Nanobody mutations against a Flavobacteriaceae STAS domain protein

The surface that this nanobody covers on its target, a STAS domain-containing protein from Flavobacteriaceae, is a largely hydrophobic stretch of beta strands bordered by helices, short loops and the C-terminal tail. In the starting design, CDR3 lies over the strands and a loop near the N-terminus, CDR2 meets the helices, and CDR1 reaches the tail. All structures and effects described here come from a prediction model, and real binding may differ.

Target sequence: MALQISECRGVFSVHGSLHSGNAAILRQHLSAYFVPQKPIILNLGRVKSIDRQASLVLSQLHAFALRKNILLSIIGKENQEILPVMQASKTSYILSNDHF

Starting nanobody: QVQLVESGGGLVQAGGSLRLSCAASGFTVSTYPVGWYRQAPGKQRELVAAIFSSGYPGYADFVKGRFTISRGNAKNTVYLQMNSLSVEDTAVYYCATHTLDRGGTAVEQYWGQGTQVTVSS

Co-folded model of the target and the binder:
């Protein structure tokens, strides 16, 4: 599946598959929108699959946002297509719930 | 209704310490990142520290080593311990969180009213 990223008012919605070949594109795309004081949500709720390397790139993106003073929330804790891979790579700590 | 209420601000001498509290209602503080921000007169509001749903903390470069963010889940409260305060830390401090709006397409932010921290030399 091709990676698709859409943005609306601080929410970046990702569709398709995340893998080592395209994960850097996501980082480049999001970092262009990092603005101090403005939280960003990366919504992985509709991602169909993730590989281990892409999960590590996501953890690096999470750390990068902190260094840039951006409060990045990554939604995907309820997505069973990605959660087991992120648990196995020990990156699931970056995920938040869809809703409060 | 989501509410965030800051407390613990005040006047303190340079080199002193304060502990800020952010009491939350209407959501559980462990479900989304909660951030502390500050705004000094004439400056933009800036992120100071965040605690993520896992309990993982993050700090702006300017405060690392002096401030500690923590969370009391039983009290649904986020704390900011501020040590070695200087005049440059004088600001109104706010806690905030955010979520998807009801349509799932935009960020909805929630802010407290703020607590004043004043550091005298």

Residues are numbered sequentially along each chain, not by an antibody scheme. Each variant is made from the best design so far, called the parent, and compared with it.

The first variant changes phenylalanine 52 to histidine, serine 53 to leucine and glycine 58 to isoleucine, all in CDR2, and is predicted to weaken binding greatly. In the parent, Phe52 rests against target His62, Leu66 and Leu71, Ser53 hydrogen-bonds to the backbone of target Leu95, and Gly58 grazes target Leu66. The variant cannot be placed reliably on the target, and no single mutation can be blamed.

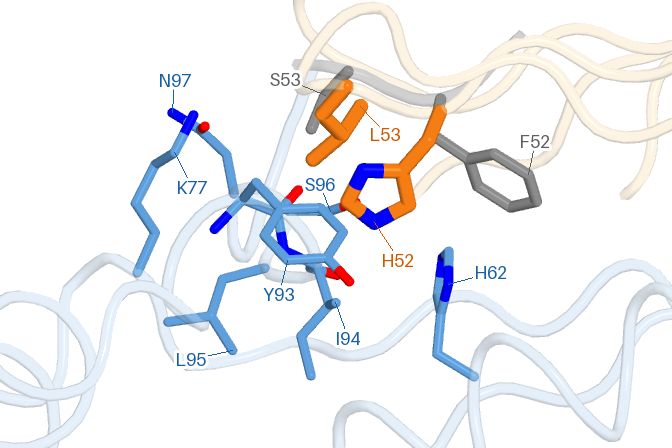
Phenylalanine 52 to histidine and serine 53 to leucine, overlaid on the parent's pose, with old side chains gray, new ones orange and target residues, including His62, Tyr93 and Leu95, blue. In every panel, a dashed line is a polar contact in that particular model; the text counts only contacts that most of the models share.

Combining threonine 31 to tyrosine, glycine 58 to tyrosine and glutamine 109 to leucine leaves predicted binding about the same. In CDR1, Tyr31 lies against target Asn97, His99 and Phe100 and forms a backbone hydrogen bond with Asn97, where threonine only brushes the tail. Tyr58 reaches target Leu66, and Leu109 keeps the contact with target Pro39. The binder's Tyr32 loses part of its hold on the tail, which may offset the gains. The parent stays.

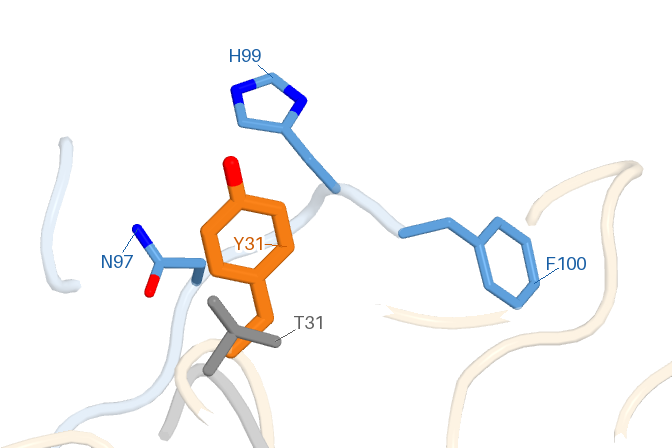
Threonine 31 to tyrosine, beside target Asn97, His99 and Phe100.

For glycine 58 to alanine alone, the predicted effect is strongly negative. The added methyl group meets target Leu66, but binder Pro33 loses target Leu71, and binder Tyr32 loses its contact with target His99 and its hydrogen bond to Asp98. A side chain here may shift how the nanobody sits, although tyrosine is tolerated alongside other mutations, so size alone is not the explanation.

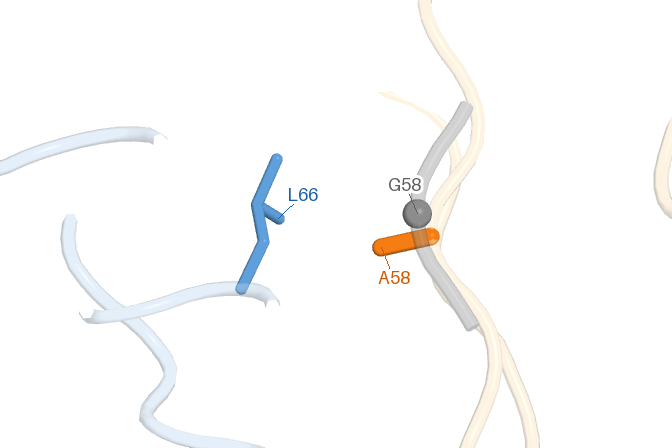
Glycine 58 to alanine, beside target Leu66.

Changing valine 107 to leucine in CDR3 is predicted to strengthen binding. Leucine keeps valine's backbone hydrogen bond with target Arg9 and its contacts with Gly10 and Ile41, and extends to Pro39 and Ile40. The longer aliphatic side chain probably fills this hydrophobic patch better. CDR1 also trades some contacts along the target's tail for others. This variant becomes the parent.

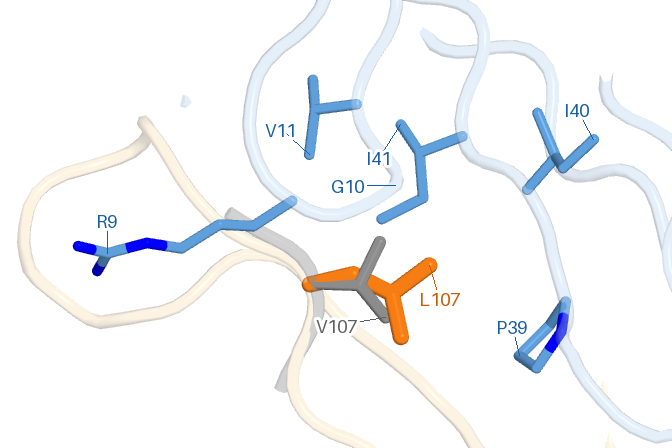
Valine 107 to leucine, among target Arg9, Gly10, Pro39, Ile40 and Ile41.

Mutating glycine 58 to arginine is predicted to weaken binding sharply. A long, charged side chain replaces a residue that only skims the nonpolar target Leu66. That may be a poor match, but the variant has no dependable pose from which to judge.

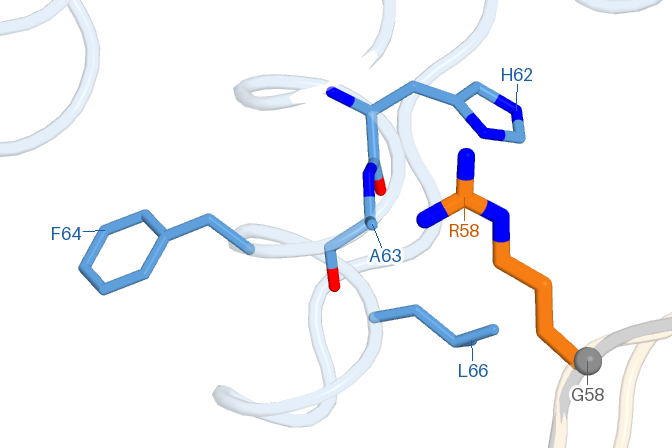
Glycine 58 to arginine, overlaid on the parent's pose near target His62, Ala63, Phe64 and Leu66.

With glycine 35 to isoleucine, in CDR1, the predicted effect is negative. Isoleucine presses against target Leu71, which glycine hardly reaches. Meanwhile, binder Ser30 and Thr31 lose their hydrogen bonds to target Asn97 and Ser96, respectively, and other tail contacts form. The extra bulk may displace the loop at a cost that the new contact does not repay.

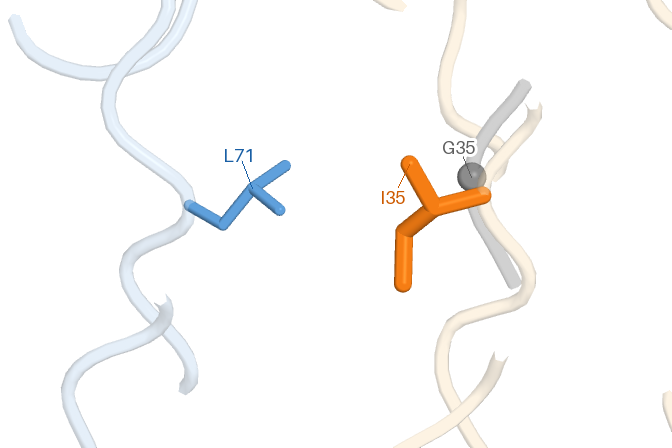
Glycine 35 to isoleucine, beside target Leu71.

Changing leucine 107 to phenylalanine has a strongly negative predicted effect. The ring still touches target Gly10, Pro39 and Ile41, but the contact with Ile40 and the backbone hydrogen bond with Arg9 are gone. Binder Arg45 also loses its bond to target Gln37. A broad, rigid ring seems unable to occupy the patch while keeping the backbones paired.

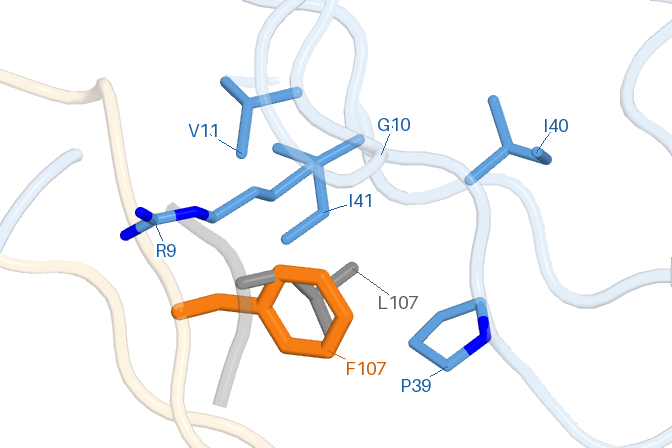
Leucine 107 to phenylalanine, among target Arg9, Gly10, Pro39, Ile40 and Ile41.

The mutation of glycine 35 to lysine is predicted to weaken binding severely. Glycine sits just within reach of target Leu71, and with lysine no reliable complex emerges. Taken with the isoleucine result, this suggests limited room, with a charge beside a hydrophobic residue as a further penalty.

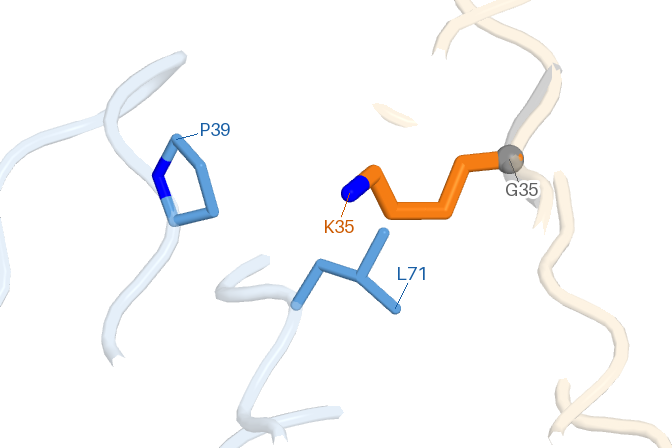
Glycine 35 to lysine, overlaid on the parent's pose near target Pro39 and Leu71.

For leucine 107 to histidine, the predicted effect is large and negative. Histidine retains target Pro39 and Ile41 but gives up Gly10, Ile40 and the backbone bond with Arg9. As with phenylalanine, a flat ring appears to be a poor shape, and this one is also polar.

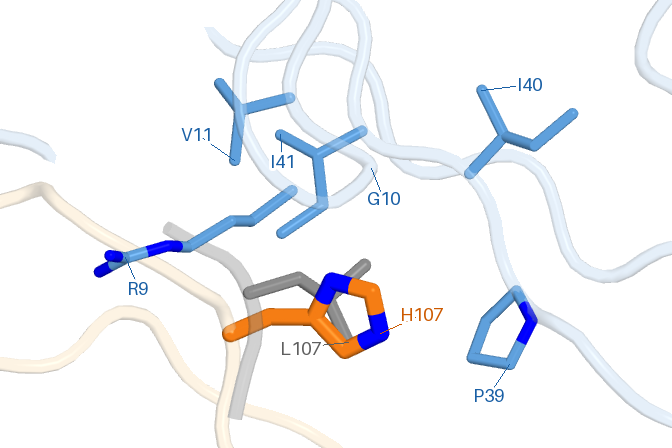
Leucine 107 to histidine, with target Arg9, Gly10, Pro39, Ile40 and Ile41.

In CDR2, serine 54 to aspartate is predicted to weaken binding. Both residues lie against target Tyr93 and hydrogen-bond to its backbone, so the local contacts do not explain the result. Nearby, binder Ser30, Thr31 and Ser53 lose contacts with target Ser96 or Asn97, while binder Phe27 and Tyr32 gain others along the tail.

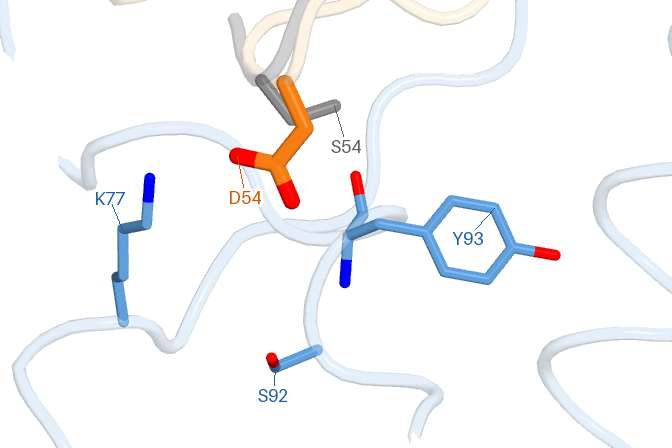
Serine 54 to aspartate, near target Lys77, Ser92 and Tyr93.

Mutating leucine 107 to serine is predicted to weaken binding greatly. Serine hydrogen-bonds to the backbone of target Arg9, but the bond between the two backbones is lost, and of leucine's other partners only Ile41 remains. A small polar group apparently cannot stand in for the buried hydrocarbon.

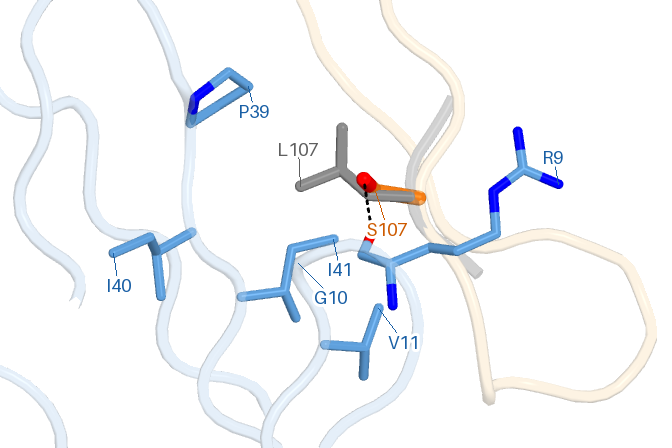
Leucine 107 to serine, with target Arg9, Gly10, Pro39, Ile40 and Ile41.

With leucine 107 to alanine, the predicted effect is strongly negative. Alanine makes only glancing contact with target Arg9, Val11 and Ile41, and leucine's backbone bond to Arg9 disappears. Being nonpolar seems insufficient: the side chain probably has to reach into the patch to hold the backbone in place.

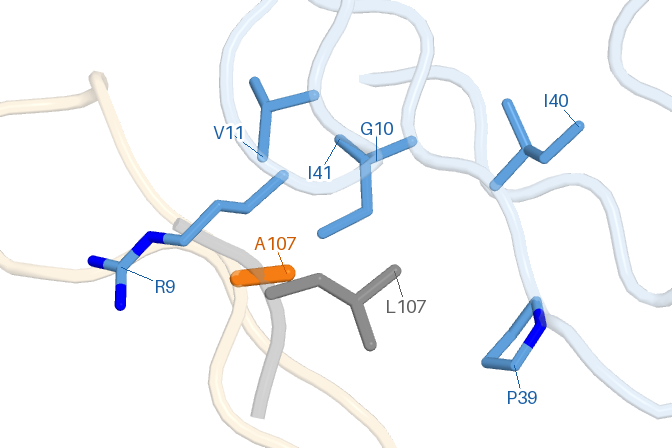
Leucine 107 to alanine, with target Arg9, Val11, Pro39 and Ile41.

A variant carrying serine 53 to glycine, serine 54 to phenylalanine and glycine 58 to aspartate is predicted to weaken binding sharply. The parent's serines hydrogen-bond to the target backbone at Asn97 and Tyr93, and Gly58 lies near target Leu66. The variant has no trustworthy pose, and the effects of added flexibility, bulk and charge cannot be separated.

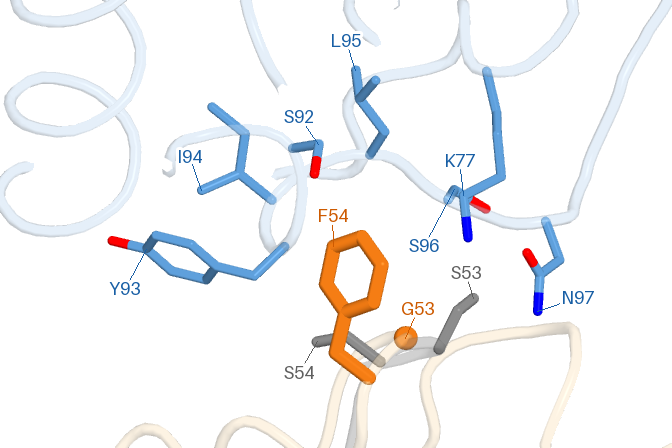
Serine 54 to phenylalanine and serine 53 to glycine, overlaid on the parent's pose near target Tyr93, Ser96 and Asn97.

For threonine 105 to glycine, in CDR3, the predicted effect is positive. Either residue only brushes target Cys8 and Val11, so contacts do not account for the gain. Glycine allows backbone angles that threonine resists and may ease the turn of the loop. The new parent carries Gly105 and Leu107.

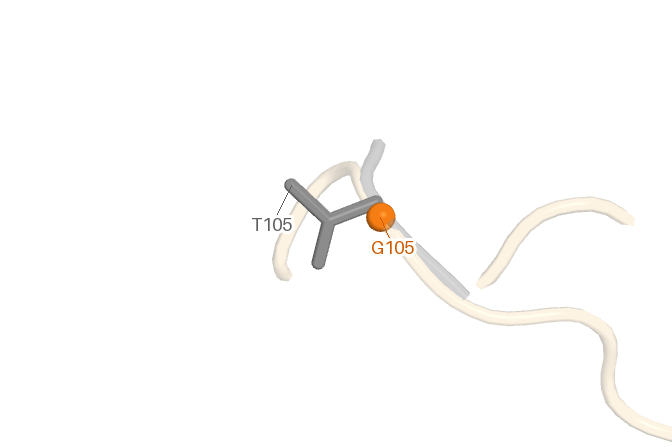
Threonine 105 to glycine, with no target residue close enough to be drawn.

Together, tyrosine 32 to histidine, tyrosine 56 to histidine and glutamine 109 to methionine are predicted to weaken binding. His32 trades tyrosine's contact with target Asp98 for Asn97, His99 and Phe100. His56 makes no lasting contact, whereas Tyr56 rests on target His62 and Tyr93. Met109 still touches target Pro39 but lacks the amide that bonds to the backbone of Gln37. Any of these changes could contribute.

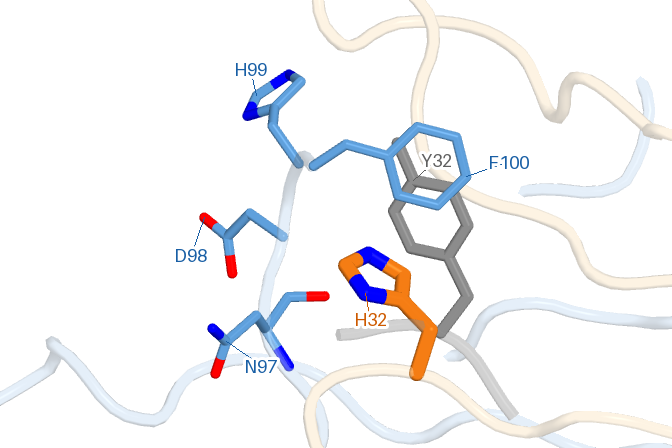
Tyrosine 32 to histidine, beside target Asn97, Asp98, His99 and Phe100.

The combination of threonine 31 to serine, tyrosine 32 to histidine and glutamine 109 to methionine has a negative predicted effect. Ser31 and His32 both bond to the backbone of target Asn97, replacing the parent's links to Ser96 and Asp98. Target Gln37 loses its hydrogen bonds to binder positions 109 and 45. This variant shares His32 and Met109 with the previous one, which casts suspicion on that pair without isolating either.

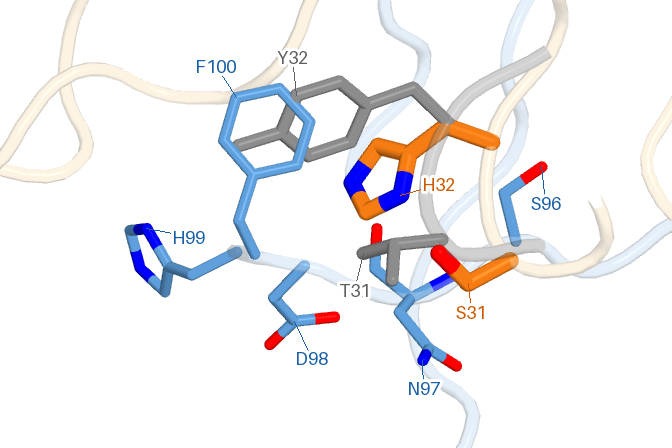
Threonine 31 to serine and tyrosine 32 to histidine, along target Ser96 through Phe100.

Changing threonine 31 to serine, phenylalanine 52 to tyrosine and glycine 104 to arginine is predicted to strengthen binding. Tyr52 keeps target His62 and Leu71 and adds Leu66. Binder Leu47 gains a contact with target Leu66 and a hydrogen bond to Asn69, and binder Tyr32 gains a bond to target Asp98. However, Ser31 holds the tail more loosely than threonine, and Arg104 puts a positive charge near target Arg9, where glycine has no steady partner. Better packing around the helix may outweigh these costs, but no mutation is isolated. All three pass into the parent.

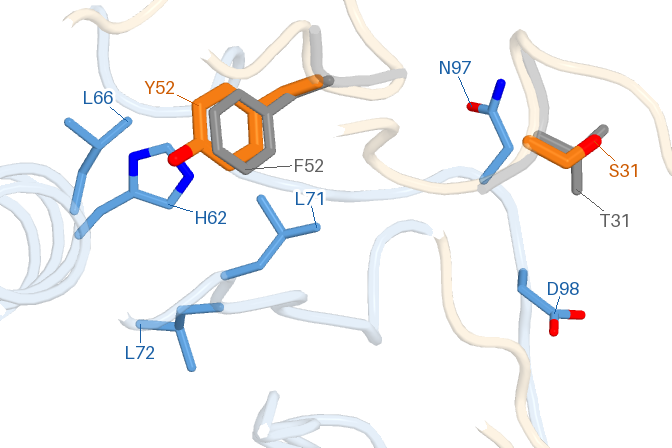
Phenylalanine 52 to tyrosine and threonine 31 to serine, with target His62, Leu66, Leu71, Asn97 and Asp98.

For tyrosine 32 to histidine, proline 33 to histidine and tyrosine 59 to methionine, the predicted effect is strongly negative. His32 preserves the interactions with target Asp98, but His33 leaves proline's place on target Leu71 and Ser73 and only grazes His62 and the stretch from Tyr93 to Leu95. Met59 loses a faint contact with target Leu66, and binder Leu100 comes away from target Ile41. Reduced packing on and beside the strands is a plausible cause. The parent is kept.

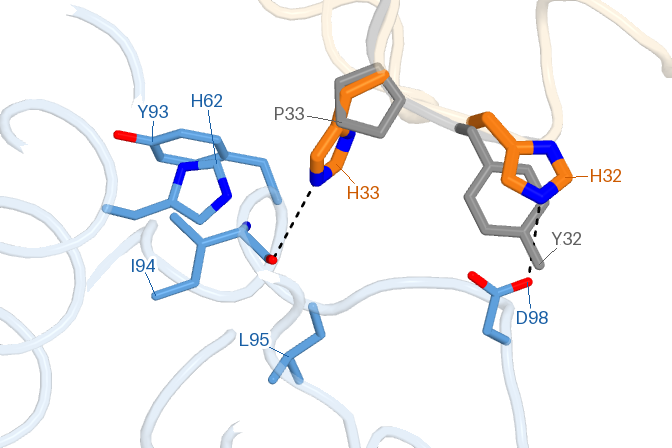
Proline 33 to histidine and tyrosine 32 to histidine, with the parent overlaid on the variant's pose near target His62, Tyr93 and Asp98.

The best design overall carries threonine 31 to serine, phenylalanine 52 to tyrosine, glycine 104 to arginine, threonine 105 to glycine and valine 107 to leucine. Relative to the start, the predicted effect is strongly positive, and the interface is modelled with confidence.

Final nanobody: QVQLVESGGGLVQAGGSLRLSCAASGFTVSSYPVGWYRQAPGKQRELVAAIYSSGYPGYADFVKGRFTISRGNAKNTVYLQMNSLSVEDTAVYYCATHTLDRGRGALEQYWGQGTQVTVSS

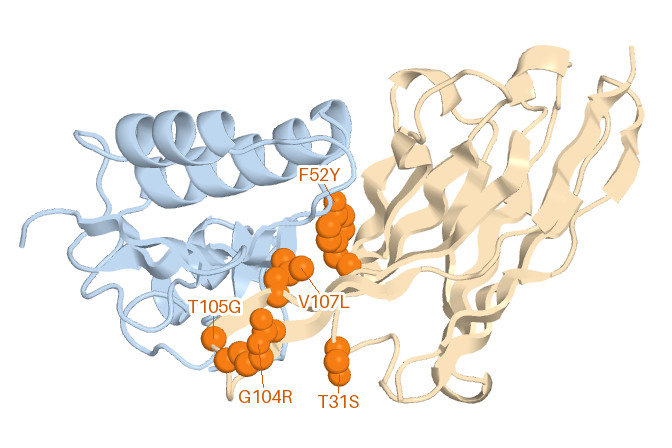
The whole final complex, with the target pale blue, the binder pale orange and the side chains that differ from the start as orange spheres.

Against this target, the predictions most clearly favor a medium-sized, branched aliphatic side chain at binder position 107. Leucine covers target Gly10, Pro39, Ile40 and Ile41 while its backbone pairs with Arg9. Valine does less well, and the rings and small residues tried lose that pairing and fare far worse. Glycine is preferred to threonine at nearby position 105.

In the middle of the favored interface, binder Pro33, His98 and Leu100 cover the surface formed by target Pro39, Ile41, Leu71 and Ser73. Aromatic residues at binder positions 52 and 56 meet the helices, with Tyr52 on target His62, Leu66 and Leu71, and Tyr56 on target Tyr93. Polar groups line the rim: binder Ser53, Ser54 and Gln109 bond to the target backbone, and binder Tyr32 and Arg102 engage target Asp98 through a hydrogen bond and a salt bridge. Most of these roles are inferred from modelled contacts or combined mutations, so they are less certain.

The predictions also favor keeping glycine at binder positions 35 and 58, where a lone substitution can add a contact and still make the design worse. They disfavor aspartate at position 54, the combined CDR2 mutations that replace Ser53 and Gly58, and the combinations that give up Pro33's packing or Gln109's hydrogen bond.